The target is a nucleic acid-binding protein from Streptomyces.

Target sequence: MAATYDFPSDLLAGQEELRQVQAELSVLLKRLPWSVEPLDGFSDDTGWRLVERPASPGWTDDEQAEVEKLRRREHELVVFVSTHRYWGELTGVDRVQARARLKHAHGAAPSPGGTEPSS

Starting binder sequence: QLKFKKLLKKIKTFFKQLMEENGYGISDKELKFAQDALVRIFKRKKFKKISKEDIFDLFIEVLNHFPNLRLKISYDDFQDAFDSFYEQFFQ

Predicted starting complex, target first:
């Protein structure tokens, strides 16, 4: 009997948004210089591959702010997922397995329609 | 008591292990850049007592300085790897 986990819908939705934020961050980081601070270029032979980097001009303030917005949201979602009360219902090995299953779970239930009272 | 020179050695060991596990042969120069960043970040923060959470915050901030390394591992996978590393090397 394979272990199955009935993830709460808010946990599934949080994980899905985390994946989307991480994908967006990845696209952005690929366009930016390889270091946030200005650094000289280098060439280093690790024996199996040559590692080369041009001089990095570092990031502008606008680039840093854009990335920081995504990192802040990423951090919030990681905290939300990792501290979710659902994990307290599981022990040791089951919790490890459940976390792995969550990362591969397909989309959360559609956003609930209906009333959302202000808090 | 936690000595800062031990943190410098540990971030080097952790980043090397982590990047190799993720298929990236991190160079000695890249490890030195990470250690230099740790020095600057640590001096800014003036810890009295350094916790596991503080060490994680230091290490992830260093990783975030180098997008080519950050791209090799997600934040949540980094967190899991750090927890395992911490259990092994800070006991």
């Amino acid at each position: 009997m394979a272990a199955t986990y009935d993830f709460p819908s808010d946990l599934l939705a949080g994980q899905e948004e985390l994946r989307q934020v991480q994908a967006e961050l990845s696209v952005l980081l690929k366009r930016l210089p390889w270091s946030v601070e200005p650094l000289d270029g280098f060439s280093d032979d690790t024996g199996w591959r040559l590692v080369e980097r041009p001089a990095s001009p570092g990031w502008t303030d606008d680039e840093q702010a854009e990335v920081e917005k995504l990192r802040r949201r990423e951090h919030e979602l990681v905290v939300f997922v990792s501290t979710h009360r659902y994990w307290g219902e599981l022990t040791g090995v089951d919790r490890v397995q459940a976390r792995a299953r969550l990362k591969h779970a397909h989309g959360a239930a559609p956003s609930p329609g209906g009333t959302e009272p202000s808090s | 008591q936690l000595k800062f020179k031990k943190l410098l050695k540990k971030i080097k060991t952790f980043f090397k292990q982590l990047m190799e596990e993720n298929g990236y042969g991190i160079s000695d120069k890249e490890l030195k850049f990470a250690q230099d960043a740790l020095v600057r970040i640590f001096k800014r923060k003036k810890f009295k007592k350094i916790s596991k959470e503080d060490i994680f915050d230091l290490f992830i901030e260093v990783l975030n300085h180098f997008p080519n390394l950050r791209l090799k591992i997600s934040y949540d996978d980094f967190q899991d790897a750090f927890d395992s590393f911490y259990e092994q090397f800070f006991q």

All structures and outcomes here are computed predictions, with no experimental check.

## Positions 24 and 33

What happens if the binder takes Y to F at position 24 and F to N at position 33? The variant is computed to be strongly unfavorable, so the starting design remains the baseline. In that design, the binder's loop residue Y24 hydrogen-bonds to target R53, while F33, on helix 2, rests against target W34, L39 and F42. The mutations remove a hydroxyl and a hydrophobic ring, and no reliable binding mode is predicted. Either loss could be responsible.

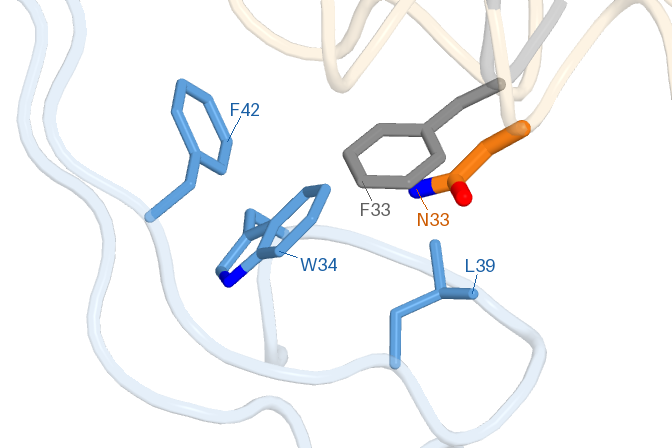
F to N at position 33 is overlaid on the baseline pose, with the old side chain gray, the new one orange, and target W34, L39 and F42 blue. Only one of the repeated predictions is pictured each time, with dashes for its possible hydrogen bonds; the discussion ignores those that don't recur across predictions.

## Position 33

What about F to E at position 33, on its own? It badly underperforms in silico, leaving the binder's placement uncertain. A carboxylate replaces the ring that lies against target W34, L39 and F42, and this oily patch probably offers little compensation for taking a charge out of water.

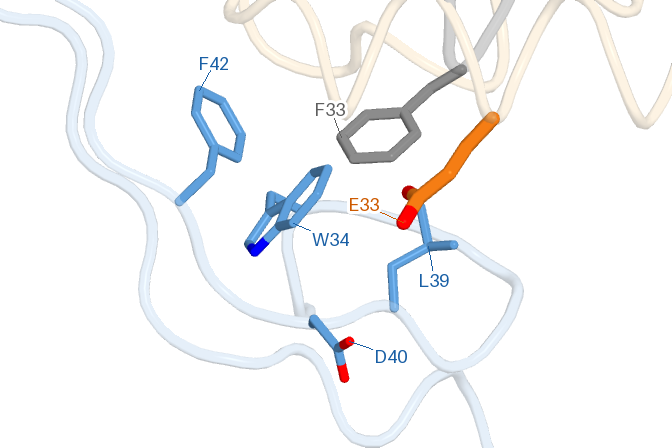
F to E at position 33 is overlaid on the baseline pose near target W34, L39 and F42.

## Position 76

How does D to N at position 76 fare? The mutation is computed to be highly unfavorable. Binder D76, on helix 5, hydrogen-bonds to target Q22 and forms a salt bridge with target K103. Asparagine has nearly the same shape and can still hydrogen-bond, yet the variant has no dependable pose, which suggests that the negative charge matters.

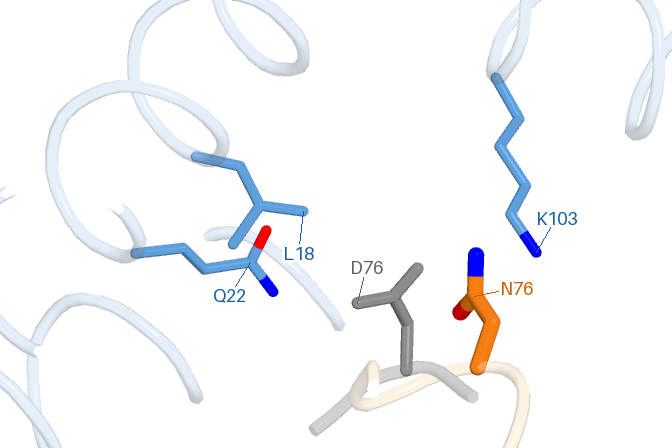
D to N at position 76 is shown with target L18, Q22 and K103.

## Position 70

What does R to V at position 70 do? This variant underperforms the baseline by a wide margin in silico. From helix 4, binder R70 makes a salt bridge to target E74. Valine has neither the reach nor the charge for that, a plausible reason why no convincing complex emerges.

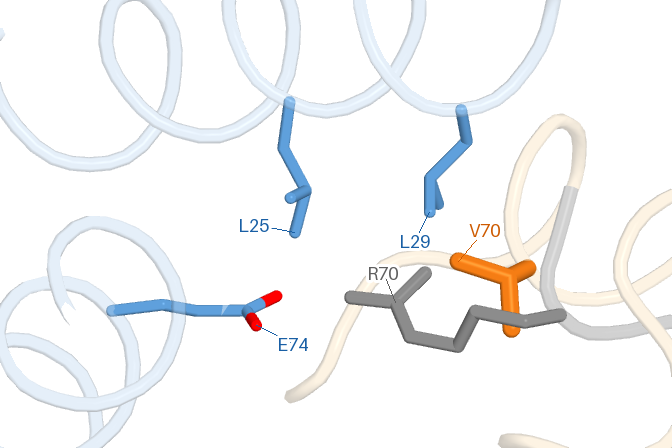
R to V at position 70 is superimposed on the baseline pose beside target L25, L29 and E74.

## Positions 24 and 29

What if Y to E at position 24 comes with K to A at position 29? The pair is computed to be very unfavorable. In the baseline, binder Y24 hydrogen-bonds to target R53, and binder K29, on helix 2, lies against target F42. Glutamate could in principle pair with an arginine, but the variant's position is too uncertain to show this, and the two effects cannot be separated.

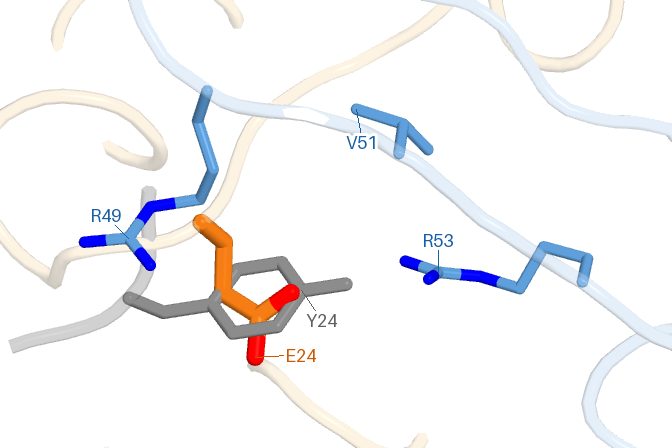
Y to E at position 24 appears with target R49, V51 and R53.

## Positions 24 and 29 again

And Y to I at position 24, again with K to A at position 29? In silico, it greatly underperforms, with no settled pose. Isoleucine's side chain cannot hydrogen-bond to target R53, and alanine offers target F42 little surface. The shared alanine is a tempting explanation, but both variants that carry it also lose the tyrosine.

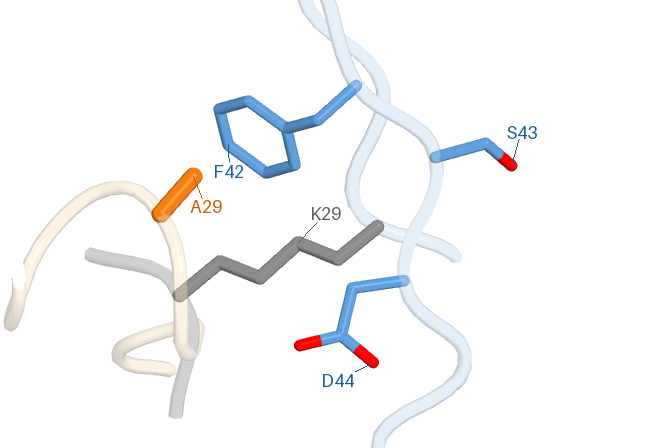
K to A at position 29 is overlaid on the baseline pose near target F42, S43 and D44.

## Position 40

How does the design respond to R to K at position 40? The exchange is computed to be strongly unfavorable. Binder R40, on helix 2, forms a salt bridge with target E37. Lysine keeps the charge, so arginine's longer reach or broader hydrogen-bonding group may matter, though there is no trustworthy structure of the variant to confirm it.

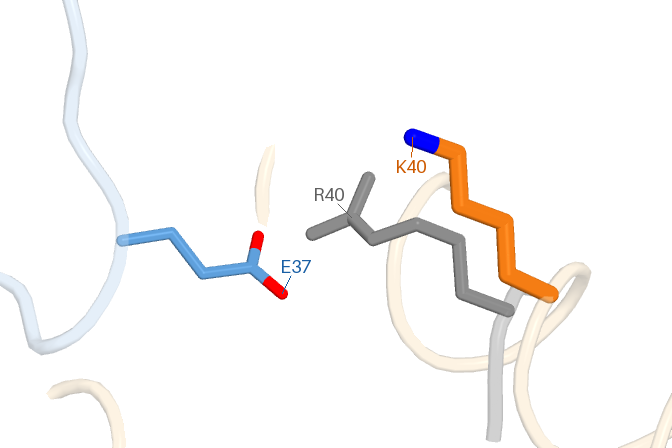
R to K at position 40 is superimposed on the baseline pose beside target E37.

## Positions 64 and 75

What follows from N to D at position 64 with Y to M at position 75? The variant underperforms in silico, and the starting design is still the baseline. Binder N64, on helix 3, contacts target R71, including through a backbone hydrogen bond. Binder Y75, on helix 5, lies against target E74 and V78 and hydrogen-bonds to target H75. The variant cannot be placed reliably, so the part each mutation plays is unresolved.

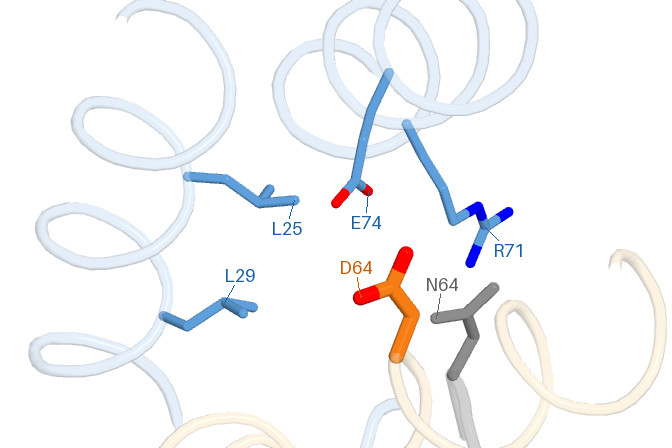
N to D at position 64 is shown with target L25, L29, R71 and E74.

## Position 65

Where does H to Q at position 65 lead? It outperforms the starting design in silico and becomes the baseline. This helix 3 residue keeps its backbone-to-backbone hydrogen bond with target V36, and glutamine now also packs against that valine. Elsewhere, binder K29 gains a hydrogen bond to the backbone of target S43, while binder N64 loses its backbone bond to target R71. The flexible glutamine may simply fit this target loop better than a ring.

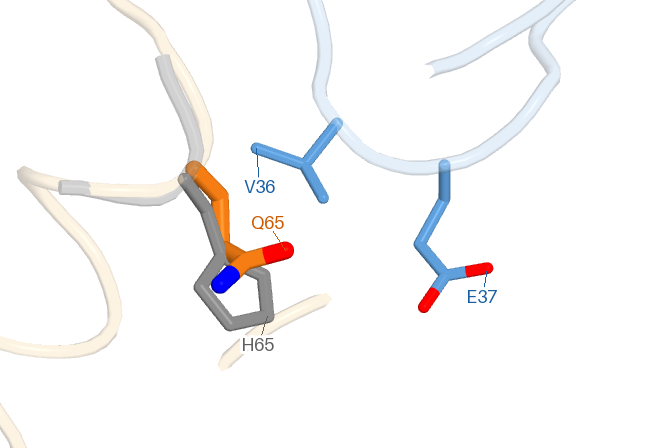
H to Q at position 65 appears beside target V36 and E37.

## Position 75

What should we expect from Y to E at position 75? It is computed to be unfavorable and is not kept. The glutamate hydrogen-bonds to target H75, but it gives up tyrosine's packing against target E74 and V78 and puts a negative charge near E74. Binder N64 also loses a hydrogen bond to target R71. Repulsion and lost packing probably outweigh the new bond.

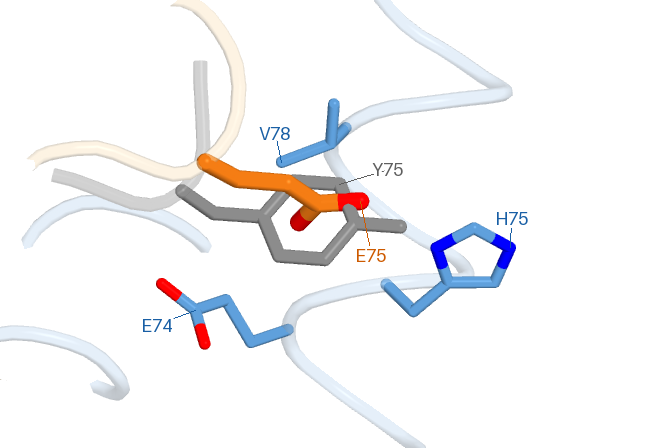
Y to E at position 75 is shown with target E74, H75 and V78.

## Position 67

How about P to V at position 67? The mutation is computed to be favorable and joins Q65 in the baseline. On helix 4, the binder's proline touches target L29, W34 and W59. Valine gives up W59 but adds a backbone-to-backbone hydrogen bond with W34, probably because it has the amide hydrogen that proline lacks. Binder N64 also regains its backbone bond to target R71, and binder N68 and D76 pick up contacts with target R53 and V78, respectively.

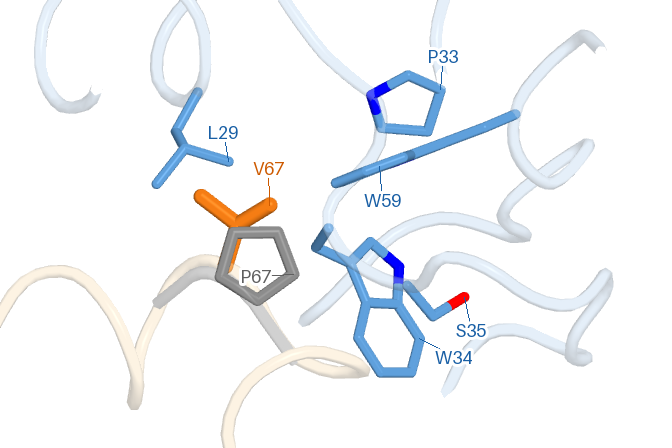
P to V at position 67 is drawn among target L29, P33, W34, S35 and W59.

## Position 71

What comes of L to E at position 71? The variant underperforms severely in silico. The binder's leucine, on helix 4, nestles against target S26, L29 and K30, whereas glutamate only grazes K30. Other contacts shift too, including the loss of binder Y24's hydrogen bond to target R53. Despite the nearby lysine, this site appears to prefer nonpolar packing to an opposite charge.

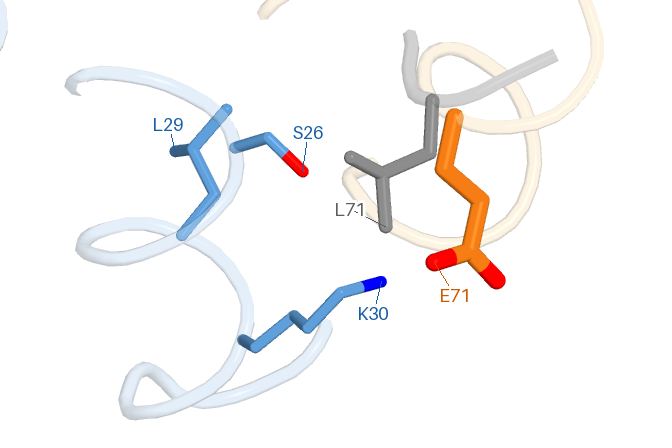
L to E at position 71 appears with target S26, L29 and K30.

## Position 70 again

How does R to M at position 70 compare? It is computed to be highly unfavorable. Methionine packs against target L29 and removes a positive charge close to target R71, but it forfeits the salt bridge to target E74. Binder N64 and N68 lose contacts as well. Together with the valine result, this suggests that the salt bridge is worth more than a nonpolar contact here.

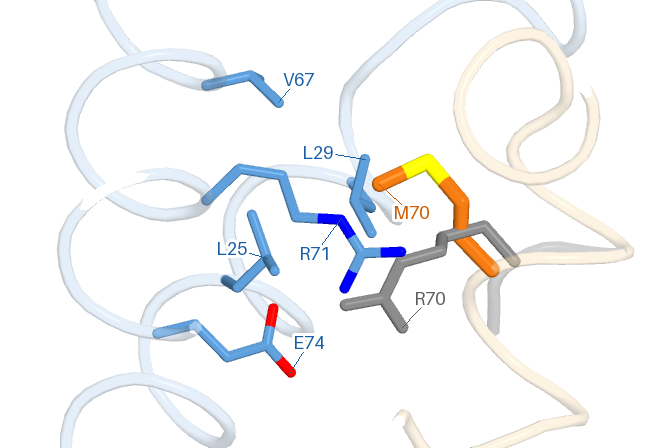
R to M at position 70 is shown near target L25, L29, R71 and E74.

## Positions 67 and 74

What do V to A at position 67 and S to P at position 74 do together? They outperform the baseline in silico, and both are carried forward. Alanine retains valine's packing against target L29 and W34 and its backbone bond to W34. Binder P74, in a loop, scarcely meets the target, much like the serine before it.

Binder N68 moves from target R53 to W34, binder R70 gains contact with target L29, and binder Y75 adds a backbone hydrogen bond to target E74, although binder Q65 stops packing against target V36. Alanine may let helix 4 settle closer, or proline may stiffen the loop, but neither is tested alone.

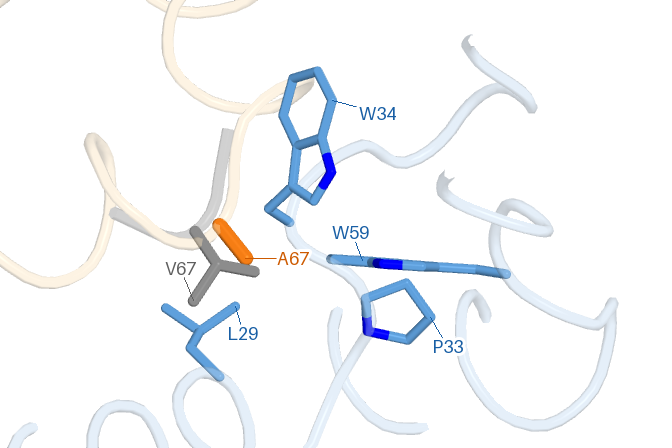
V to A at position 67 is drawn with target L29, P33, W34 and W59.

## Position 29

What is the verdict on K to Q at position 29? It is computed to be roughly neutral, and the baseline keeps its lysine. Glutamine still lies against target F42 but loses the packing and backbone hydrogen bond with target D44. Those D44 contacts, and the positive charge, seem dispensable in this design.

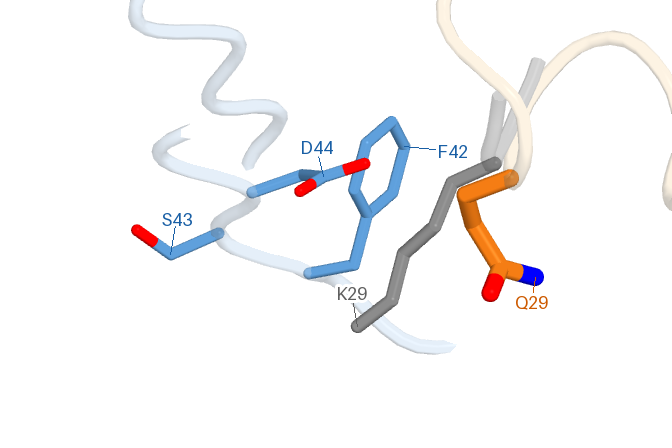
K to Q at position 29 appears beside target F42, S43 and D44.

## Positions 70 and 77

What if R to K at position 70 accompanies D to R at position 77? The combination greatly underperforms in silico and yields no credible pose. In the baseline, binder R70 pairs with target E74, and binder D77, on helix 5, pairs with target K103. Reversing the charge at 77 could turn attraction into repulsion, but the shorter lysine at 70 may also contribute.

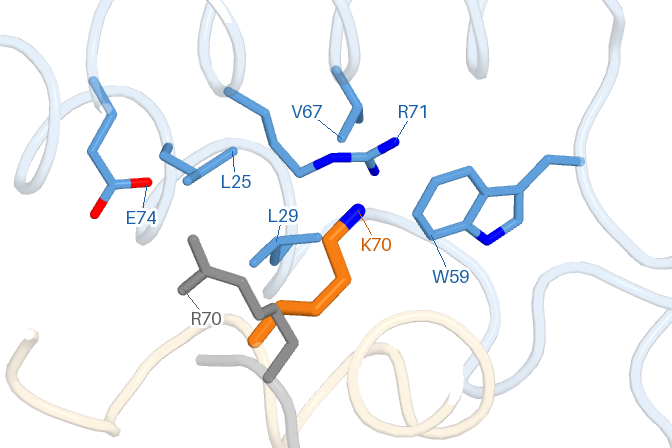
R to K at position 70 is overlaid on the baseline pose near target L29, R71 and E74.

## Positions 40 and 64

How do R to F at position 40 and N to Q at position 64 fare? Together they are computed to be very unfavorable, with the binding mode left unclear. In this baseline, binder R40 only brushes target E37, and binder N64 rests against target R71. Those modest contacts do not readily explain so large a drop.

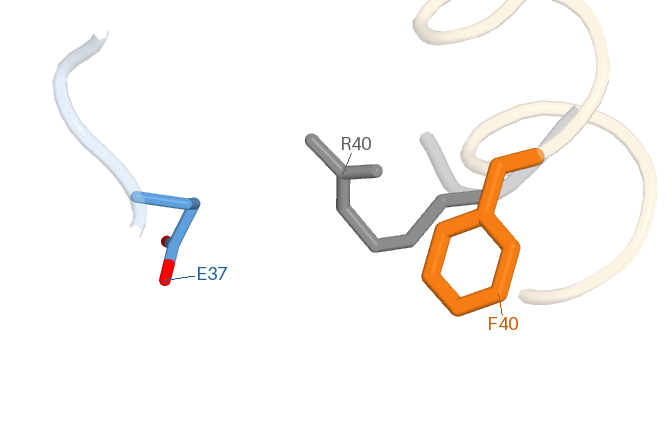
R to F at position 40 is superimposed on the baseline pose beside target E37.

## Position 67 again

What happens with A to P at position 67? The variant underperforms by a large margin in silico, so alanine stays. Proline recovers contact with target W59 but loses the backbone hydrogen bond to target W34, and the contacts recently gained by binder N68, R70 and Y75 disappear. Valine and alanine both make the W34 bond, which supports the inference that a backbone NH matters more here than side-chain bulk.

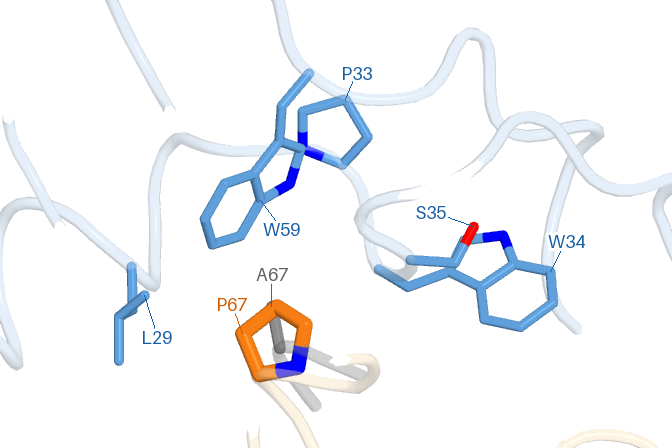
A to P at position 67 is drawn among target L29, P33, W34, S35 and W59.

## What this target wants

The best design carries H to Q at position 65, P to A at position 67 and S to P at position 74, and it far outperforms the starting design in silico.

Final binder sequence: QLKFKKLLKKIKTFFKQLMEENGYGISDKELKFAQDALVRIFKRKKFKKISKEDIFDLFIEVLNQFANLRLKIPYDDFQDAFDSFYEQFFQ

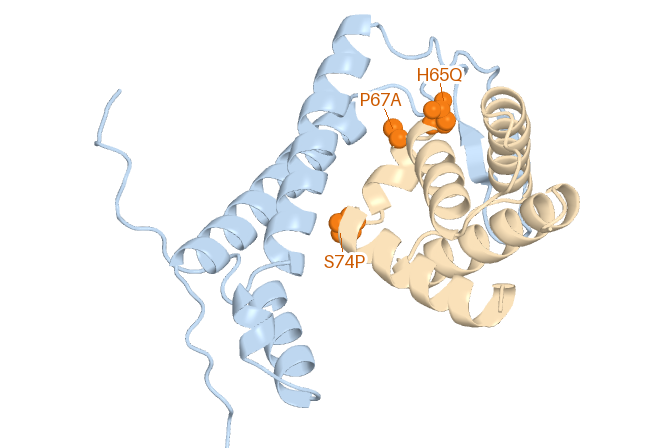
The whole final complex has the target in pale blue and the binder in pale orange, with side chains that differ from the start as orange spheres.

The predictions favor a binder whose backbone pairs with the target loop at W34 and V36. That means glutamine at binder position 65 and a small nonpolar residue with a backbone NH at 67, with the best result coming from alanine there alongside proline at 74. Around this pairing they favor hydrophobic side chains: binder F33 against target W34, L39 and F42, binder L71 against target L29 and K30, and binder Y75 against target E74, H75 and V78. Binder F66 also lies against target W34, though it is never varied.

Among charged residues, the predictions favor arginine at binder position 70 for target E74 and aspartate at 76 for target K103. They also support keeping binder R40 and, less certainly, Y24, N64 and D77, which change only in paired mutations. Binder position 29 tolerates glutamine. They argue against proline at 67, glutamate at the packing positions 33, 71 and 75, and giving up the salt bridges at 70 and 76.